Biochemist: The target is a type II toxin-antitoxin system PemK/MazF family toxin from Silvanigrellales.

Target sequence: MKQWEIWKMNLDMDMESQTEIQMSEENFDFNYCIIITGQSFLDAFHAPTILPISTNFRESYSVVSIEESKSVGLFCESFIICDQILTVQKDVFIKKIGIVPEHLRSKIQNKIFNYLNE

Starting nanobody sequence: EVQLVESGGGVVQPGGSLRLSCAASGFTFSRSAMAWYRQAAGIERELIASISASGRAYYVDSVKGRFTISRDNSENTMYLQMNSLRAEDTGLYYCARIRSPFSDRNYWGQGTLVTVSS

This is the structural model for those sequences.
């Protein structure tokens, strides 16, 4: 597992109440995420820290758009949600899908920094 | 509950035009990515066009230049303008709410039938 990888997750927190969750605008689906933990910490077996990727737009200054790309299977513009920071156990990772394009990485880091810094 | 109701299907001659509509309810339409899929007899549903929450459109090659996807967030309605219709465009057209960047957790309408025949 490497920094900037895109993964499918086993974190379906809303399956049993999906209809009720459809009425809520605040819930994000954590079925897909990016790994933001630095590589030296991943190599030292730290639990990974992730950001979700969503098709839902949220009024937030902490998002980075990722364009549709046939090569990675994104057929719709999606949003990396940089303020929904979560640390998870490695056993919830199902499948590697791809890697975040290099030109977006500094944008993501800046959004995280600005969210955490006043 | 999420509801997607397609309309505007019918029988049309080759070279003709149709406009499909998808009335949406039960979720925040303006924050959601939406798509049109079609299913010809004996094959799986295929994505033909998507429109992101920000209004960015994507088209598969077989419909590019002939079909236009659009949305009206004030009316919670998505549209598909289909021009220069061909026999191969015959099928059941589904409105979908995309819930995942990789389109594996869609909500589906019931479909509207489009028949292109002379």
């Amino acid at each position: 597992m490497k920094q900037w990888e895109i993964w499918k997750m086993n974190l379906d927190m809303d399956m049993e109440s999906q209809t009720e969750i459809q009425m809520s605008e605040e819930n994000f689906d954590f079925n897909y995420c990016i790994i933001i933990t630095g590589q030296s910490f991943l190599d030292a077996f730290h639990a990974p820290t992730i950001l979700p990727i969503s098709t839902n737009f949220r009024e937030s200054y902490s998002v980075v758009s990722i364009e549709e790309s046939k090569s990675v299977g994104l057929f719709c513009e999606s949003f990396i949600i940089c303020d929904q920071i979560l640390t998870v156990q490695k056993d919830v990772f199902i499948k590697k899908i791809g890697i975040v394009p290099e030109h977006l990485r500094s944008k993501i880091q800046n959004k995280i920094f600005n969210y955490l810094n006043e | 509950e999420v509801q997607l109701v397609e309309s505007g299907g019918g029988v049309v001659q080759p070279g003709g035009s149709l406009r499909l509509s998808c009335a949406a309810s039960g979720f925040t339409f303006s924050r959601s990515a939406m798509a049109w899929y079609r299913q010809a007899a004996g094959i799986e549903r295929e994505l033909i066009a998507s429109i992101s929450a920000s209004g960015r459109a994507y088209y598969v090659d077989s419909v590019k230049g002939r079909f236009t996807i659009s949305r009206d967030n004030s009316e919670n309605t998505m549209y598909l303008q289909m021009n220069s219709l061909r026999a191969e465009d015959t099928g059941l057209y589904y409105c979908a709410r995309i819930r995942s960047p990789f389109s594996d957790r869609n909500y589906w309408g019931q479909g509207t039938l489009v028949t292109v025949s002379s």

Structural biologist: Every structure and effect described here is computed rather than measured.

Biochemist: What does mutating the nanobody's tyrosine 58 to arginine do?

Structural biologist: Tyr58, in CDR2, rests against target Glu68 and Phe75. The mutation is predicted to be deleterious. No reliable binding pose emerges, so the cause is unclear, and the starting sequence remains the working design.

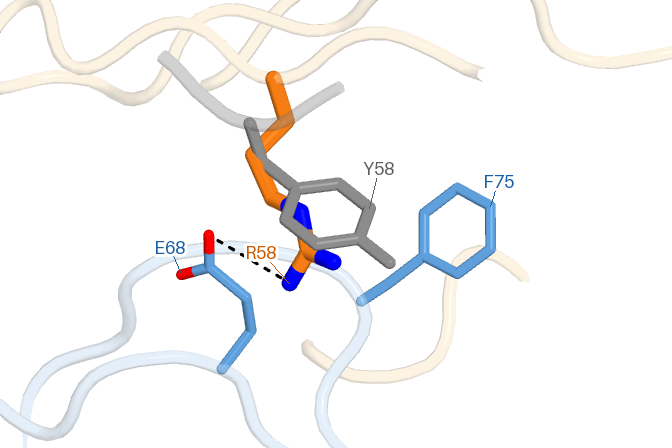
Tyrosine 58 to arginine, with the old side chain gray, the new one orange, and target Glu68 and Phe75 blue. These views use one predicted model apiece and draw its polar contacts as dashes; the text follows the consensus of the predictions, so the two can differ.

Biochemist: What about glycine 26 to serine, serine 50 to lysine and arginine 99 to serine?

Structural biologist: Gly26 has no stable partner, Ser50 hydrogen-bonds to the target's Phe75 backbone, and Arg99 pairs with target Asp14. This mutant is predicted to be strongly deleterious. Its placement is uncertain, though lysine may be too long for position 50.

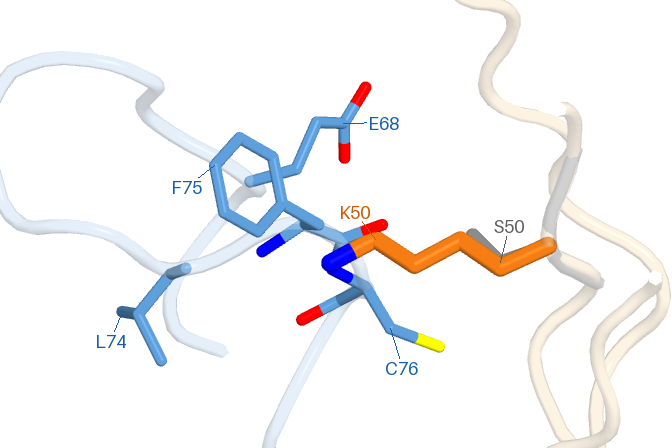
Serine 50 to lysine, overlaid on the working design's pose, near target Phe75 and Cys76.

Biochemist: And tyrosine 58 to leucine, with arginines 99 and 105 to glutamate?

Structural biologist: Tyr58 contacts target Glu68 and Phe75, while the CDR3 arginines form salt bridges with target Asp14 and Asp29. The predicted effect is deleterious. There is no dependable pose, but the glutamates could repel those aspartates.

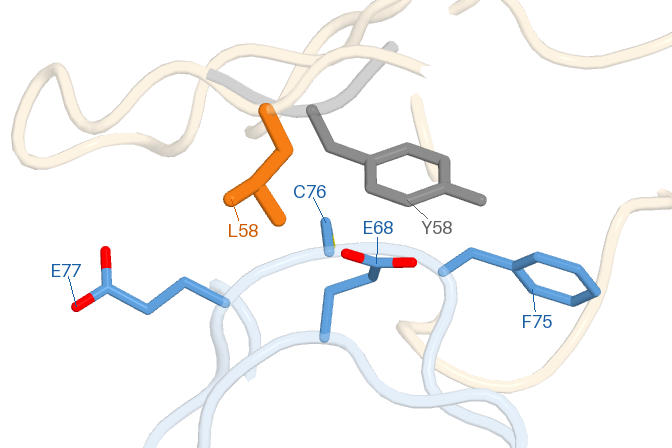
Tyrosine 58 to leucine, beside target Glu68 and Phe75.

Biochemist: Arginine 31 to tyrosine, serine 52 to arginine, phenylalanine 102 to leucine and aspartate 104 to tyrosine?

Structural biologist: On the target, Arg31 meets Phe57, Ser52 hydrogen-bonds to Glu77, Phe102 nestles among Ile6, Tyr32, Gly73, Leu74 and Ile97, and Asp104 pairs with Lys8. Together the mutations are predicted to be strongly deleterious. The new contacts are unresolved, and no single change can be blamed.

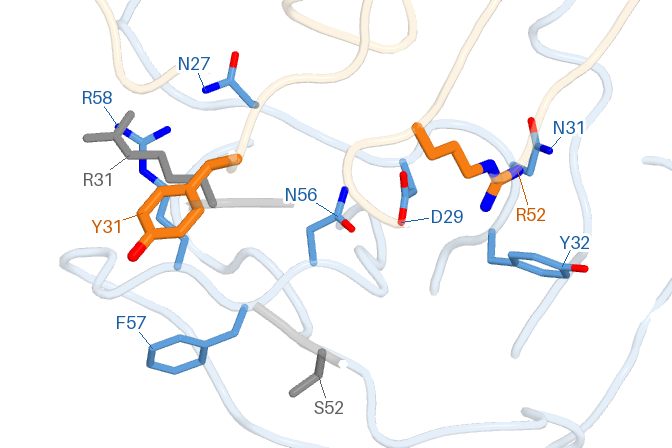
Arginine 31 to tyrosine and serine 52 to arginine, with target Tyr32, Asn56 and Phe57.

Biochemist: How about arginine 31 to serine, serine 32 to threonine and aspartate 104 to threonine?

Structural biologist: In CDR1, Arg31 bonds backbone to backbone with target Phe57, and Ser32 grazes target Asn56. Asp104 engages target Lys8 and Tyr32. The prediction is strongly deleterious, with no settled pose. Losing the aspartate's salt bridge may contribute.

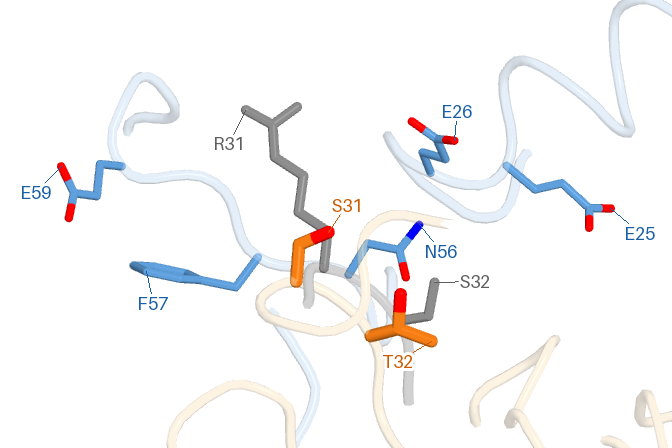
Arginine 31 to serine and serine 32 to threonine, near target Asn56 and Phe57.

Biochemist: What does arginine 31 to tyrosine do alone?

Structural biologist: Besides its backbone bond, Arg31 leans on target Phe57. The swap is predicted to be neutral and is not kept. Tyrosine retains the bond and lies against target Arg58, suggesting that the backbone matters more here than the charge.

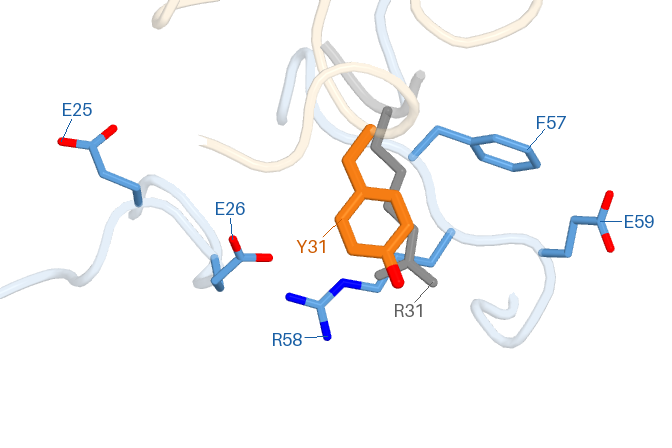
Arginine 31 to tyrosine, beside target Phe57 and Arg58.

Biochemist: And isoleucine 98 to histidine?

Structural biologist: Ile98, in CDR3, sits against target Thr55 and hydrogen-bonds to it through its own backbone. Histidine is predicted to be deleterious. It only brushes target Thr55, Phe75 and Cys76, while the binder's Pro101 and Ser103 gain contacts with Phe75. The loop seems to shift, losing its hold at position 98.

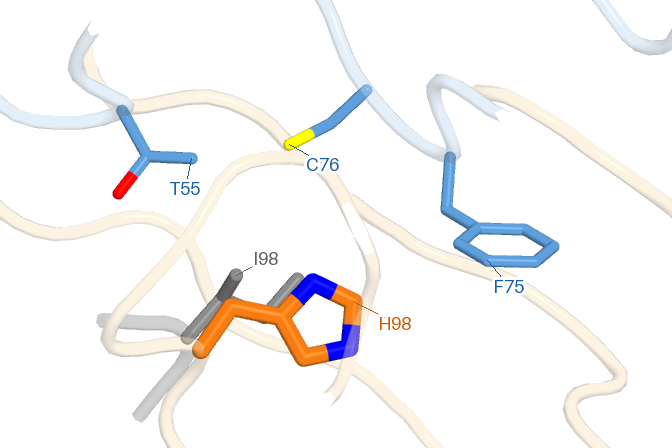
Isoleucine 98 to histidine, with target Thr55, Phe75 and Cys76.

Biochemist: Arginine 56 to histidine, phenylalanine 102 to isoleucine and aspartate 104 to glutamine?

Structural biologist: Arg56 and Asp104 pair with target Glu68 and Lys8, and Phe102 covers the hydrophobic patch around target Ile6. A strongly deleterious effect is predicted. The geometry is uncertain, but removing both charges and the phenyl ring plausibly weakens CDR2 and CDR3 contacts together.

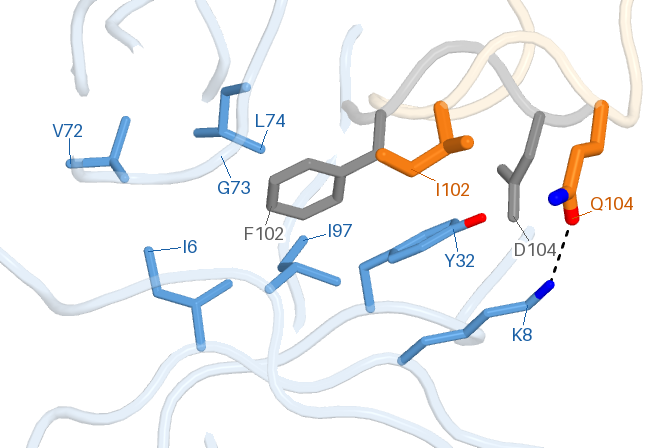
Phenylalanine 102 to isoleucine and aspartate 104 to glutamine, with target Ile6, Lys8 and Tyr32.

Biochemist: What of threonine 28 to asparagine, serine 32 to leucine, and arginines 56 and 105 to tyrosine?

Structural biologist: Thr28 hydrogen-bonds to target Glu25, Ser32 skims target Asn56, and the arginines pair with target Glu68 and Asp29. This combination is predicted to be strongly deleterious. It cannot be placed reliably; lost charge pairing is one possible cause.

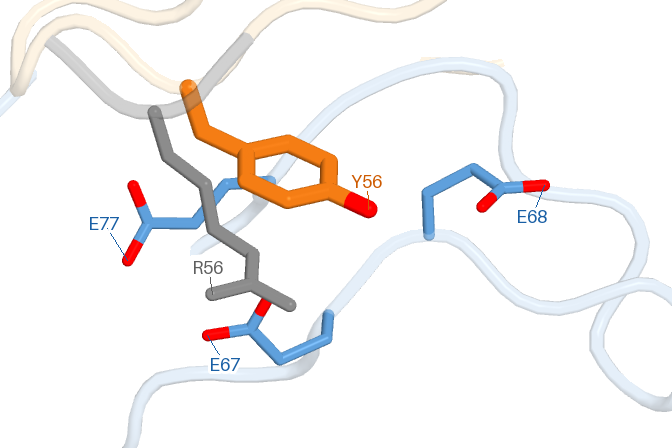
Arginine 56 to tyrosine, near target Glu67, Glu68 and Glu77.

Biochemist: Arginine 31 to tyrosine, alanine 53 to serine, arginine 99 to valine and proline 101 to phenylalanine?

Structural biologist: Arg31 and, faintly, Ala53 touch target Phe57, while Arg99 pairs with target Asp14. Pro101 fits against target Ile53, Ser54, Thr55 and Ser78. The mutant is predicted to be deleterious. Its pose is unclear, though replacing proline might reshape CDR3.

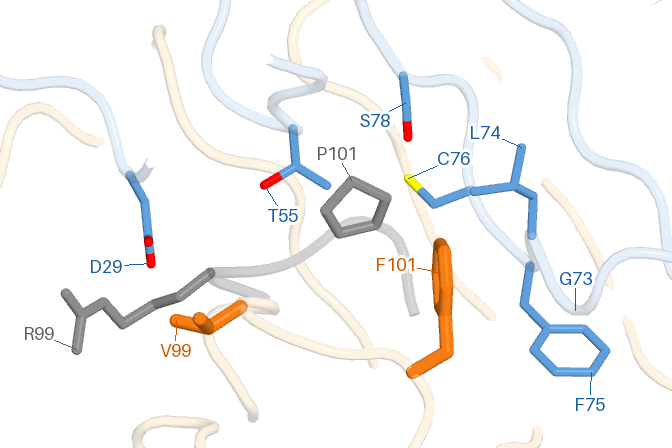
Proline 101 to phenylalanine and arginine 99 to valine, overlaid on the working design's pose, with target Asp29, Thr55 and Ser78.

Biochemist: How about serine 54 to threonine?

Structural biologist: Ser54, in CDR2, hydrogen-bonds to target Glu77. Threonine is predicted to be beneficial and enters the working design. It keeps that bond and adds contact with target Phe57 and Phe79, probably because its extra methyl group reaches the rings.

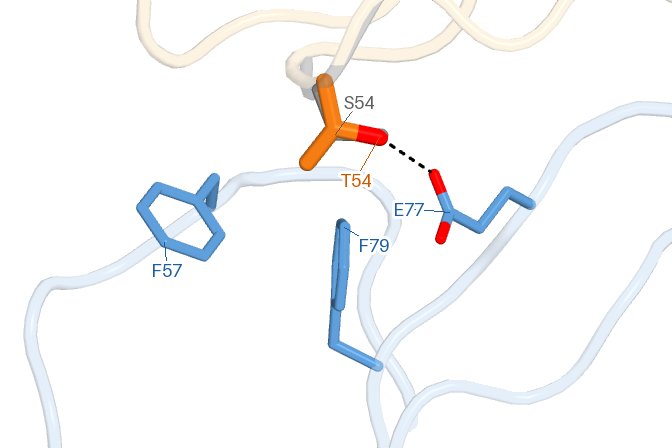
Serine 54 to threonine, with target Phe57, Glu77 and Phe79.

Biochemist: Phenylalanine 27 to glutamate, arginine 56 to tyrosine, tyrosine 58 to phenylalanine and tyrosine 107 to arginine?

Structural biologist: Arg56 now pairs with target Glu67 and Glu68, and Tyr58 meets target Glu68 and Phe75. Phe27 and Tyr107 make little or no contact. The set is predicted to be strongly deleterious. No trustworthy pose results, but losing Arg56 is again a suspect.

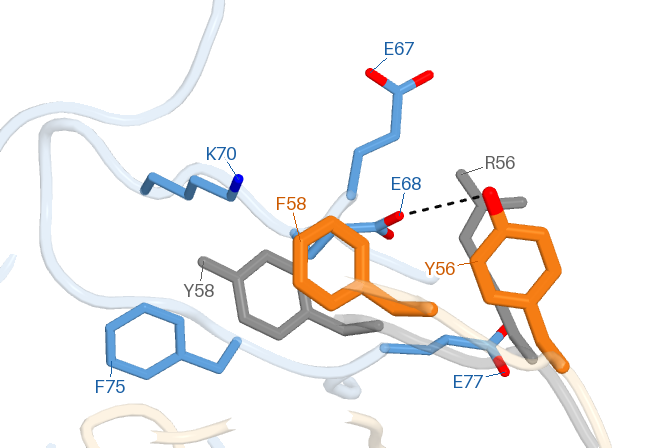
Arginine 56 to tyrosine and tyrosine 58 to phenylalanine, near target Glu67, Glu68 and Phe75.

Biochemist: And threonine 28 to isoleucine, alanine 33 to leucine, serine 50 to threonine and tyrosine 107 to phenylalanine?

Structural biologist: On the target, Thr28 now bonds to Glu26, Ala33 abuts Thr55, Ser50 meets Phe75 and Cys76, and Tyr107 grazes Glu25. The predicted outcome is strongly deleterious. With the placement unresolved, crowding at positions 33 and 50 is only a guess.

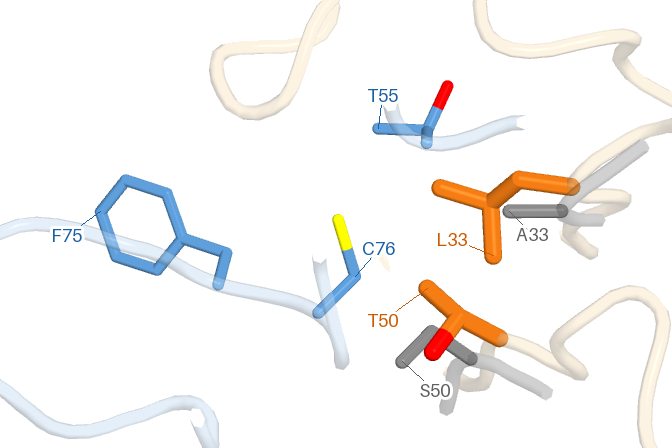
Alanine 33 to leucine and serine 50 to threonine, with target Thr55, Phe75 and Cys76.

Biochemist: Serine 52 to alanine, arginine 99 to leucine, serine 103 to phenylalanine and arginine 105 to tyrosine?

Structural biologist: Ser52 hydrogen-bonds to target Glu77, and Ser103 has no regular partner. Arg99 now only skims target Asp29 and Thr55, and Arg105 rests on target Asn31. This mutant is predicted to be beneficial and becomes the working design. Leu99 and Tyr105 both reach target Phe28, and Phe103 covers target Phe75 and Cys76. The added hydrophobic contact probably outweighs the hydrogen bonds lost at binder positions 28 and 52, though no mutation is isolated.

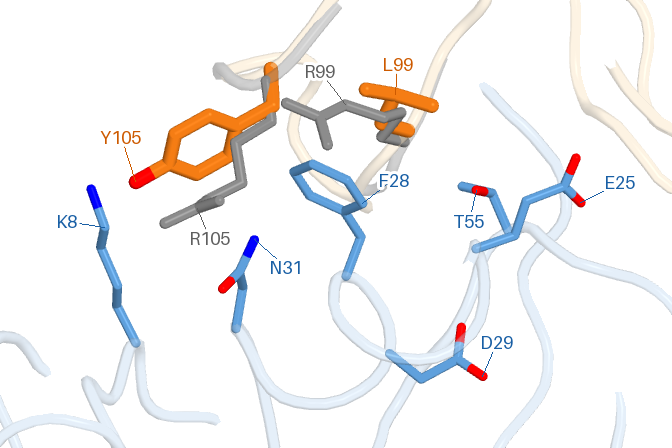
Arginine 105 to tyrosine and arginine 99 to leucine, near target Phe28, Asp29 and Asn31.

Biochemist: What about arginine 31 to leucine, serine 32 to phenylalanine, alanine 52 to tyrosine and tyrosine 105 to glutamate?

Structural biologist: On the target, Arg31 bonds to Phe57, Ser32 brushes Asn56, Ala52 grazes Cys76 and Glu77, and Tyr105 lies against Phe28 and Asn31. These changes are predicted to be strongly deleterious. The pose is indeterminate; the new rings may not fit, and glutamate may suit Phe28 poorly.

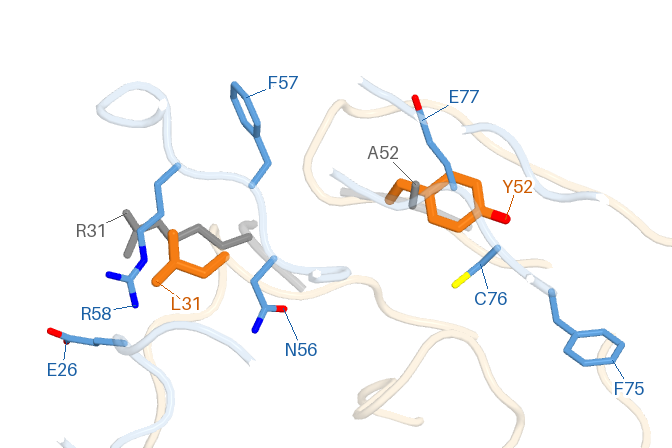
Arginine 31 to leucine and alanine 52 to tyrosine, with target Phe57, Cys76 and Glu77.

Biochemist: And phenylalanine 102 to histidine?

Structural biologist: Phe102 contacts target Ile6, Tyr32, Val72, Gly73, Leu74 and Ile97. The prediction is neutral, so phenylalanine stays. Histidine loses Ile6, Val72 and Leu74 but meets target Phe75 and hydrogen-bonds to the Gly73 backbone, which may compensate.

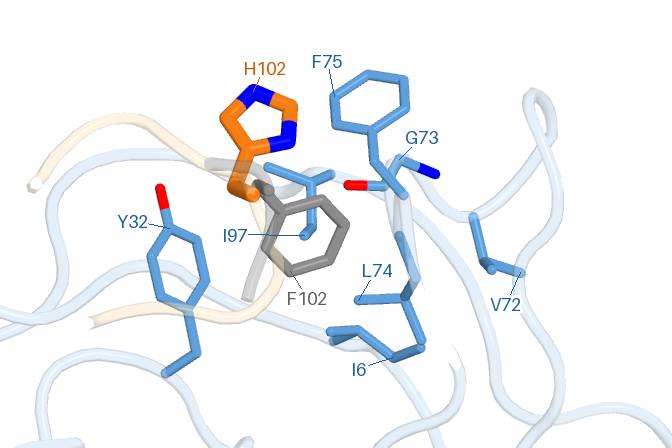
Phenylalanine 102 to histidine, among target Tyr32, Gly73, Phe75 and Ile97.

Biochemist: Arginine 31 to glycine, serine 50 to glycine and serine 100 to methionine?

Structural biologist: Arg31 and Ser50 bond to the target backbone at Phe57 and Phe75, while Ser100 lightly touches target Phe28, Asn31, Tyr32 and Thr55. The mutant is predicted to be strongly deleterious. No clear pose explains it, though methionine could crowd the interface.

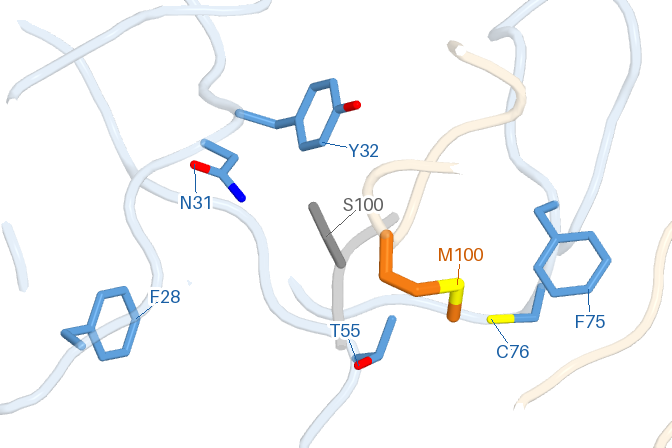
Serine 100 to methionine, near target Phe28, Tyr32 and Thr55.

Biochemist: How about arginine 31 to tyrosine, alanine 53 to glycine and tyrosine 58 to asparagine?

Structural biologist: Arg31 and Ala53 contact target Phe57, and Tyr58 lies against target Glu68 and Phe75. The combination is predicted to be beneficial and is carried forward. Tyr31 keeps the backbone bond, and Gly53 hardly reaches Phe57. Asn58 retains both neighbors and adds a hydrogen bond to the backbone of Phe75, against which the binder's Ser50 and Val60 now also pack. That closer fit may explain the gain, but the mutations share the credit.

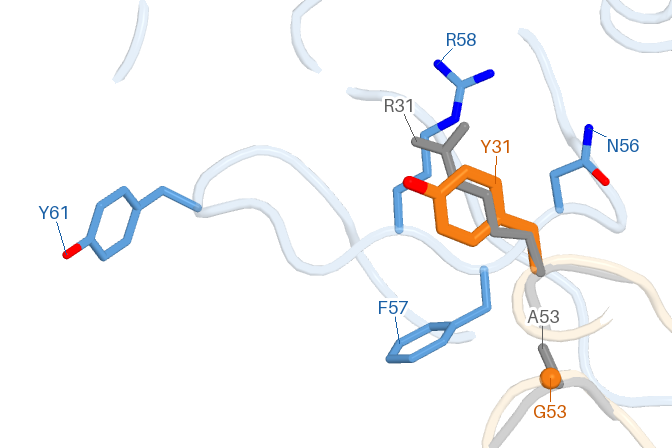
Arginine 31 to tyrosine and alanine 53 to glycine, with target Asn56, Phe57 and Arg58.

Biochemist: Which design is best overall?

Structural biologist: That last mutant, which is predicted to be far better than the start: EVQLVESGGGVVQPGGSLRLSCAASGFTFSYSAMAWYRQAAGIERELIASIAGTGRANYVDSVKGRFTISRDNSENTMYLQMNSLRAEDTGLYYCARILSPFFDYNYWGQGTLVTVSS

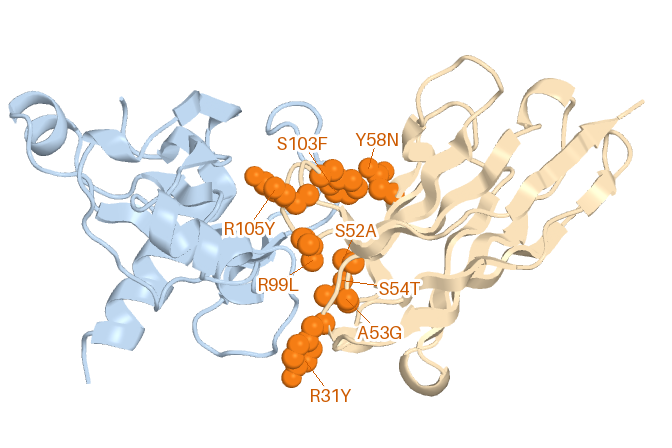
The final complex, with the target pale blue, the binder pale orange and side chains that differ from the start as orange spheres.

Biochemist: What does this target want from a binder?

Structural biologist: The predictions favor a largely hydrophobic CDR3: Leu99 and Tyr105 on target Phe28, Phe103 on target Phe75, Pro101 against target Ile53 through Thr55, and phenylalanine or histidine at 102 beside target Tyr32 and Ile97. In CDR2, they favor threonine at 54, the only gain traced to a single mutation, which serves both target Glu77 and the neighboring rings. Asparagine fits at 58, at least alongside Tyr31 and Gly53.

The favored design keeps charges where they have partners: Arg56 with target Glu67 and Glu68, Arg97 with target Glu25, and Asp104 with target Lys8. Backbone hydrogen bonds tie binder positions 31 and 98 to target Phe57 and Thr55.

The predictions disfavor arginine at 58 and histidine at 98. Less certainly, since the evidence comes from combined mutations, they argue against replacing Arg56, Pro101 or Asp104, or enlarging the binder's small residues at 32, 33, 50, 52 and 100.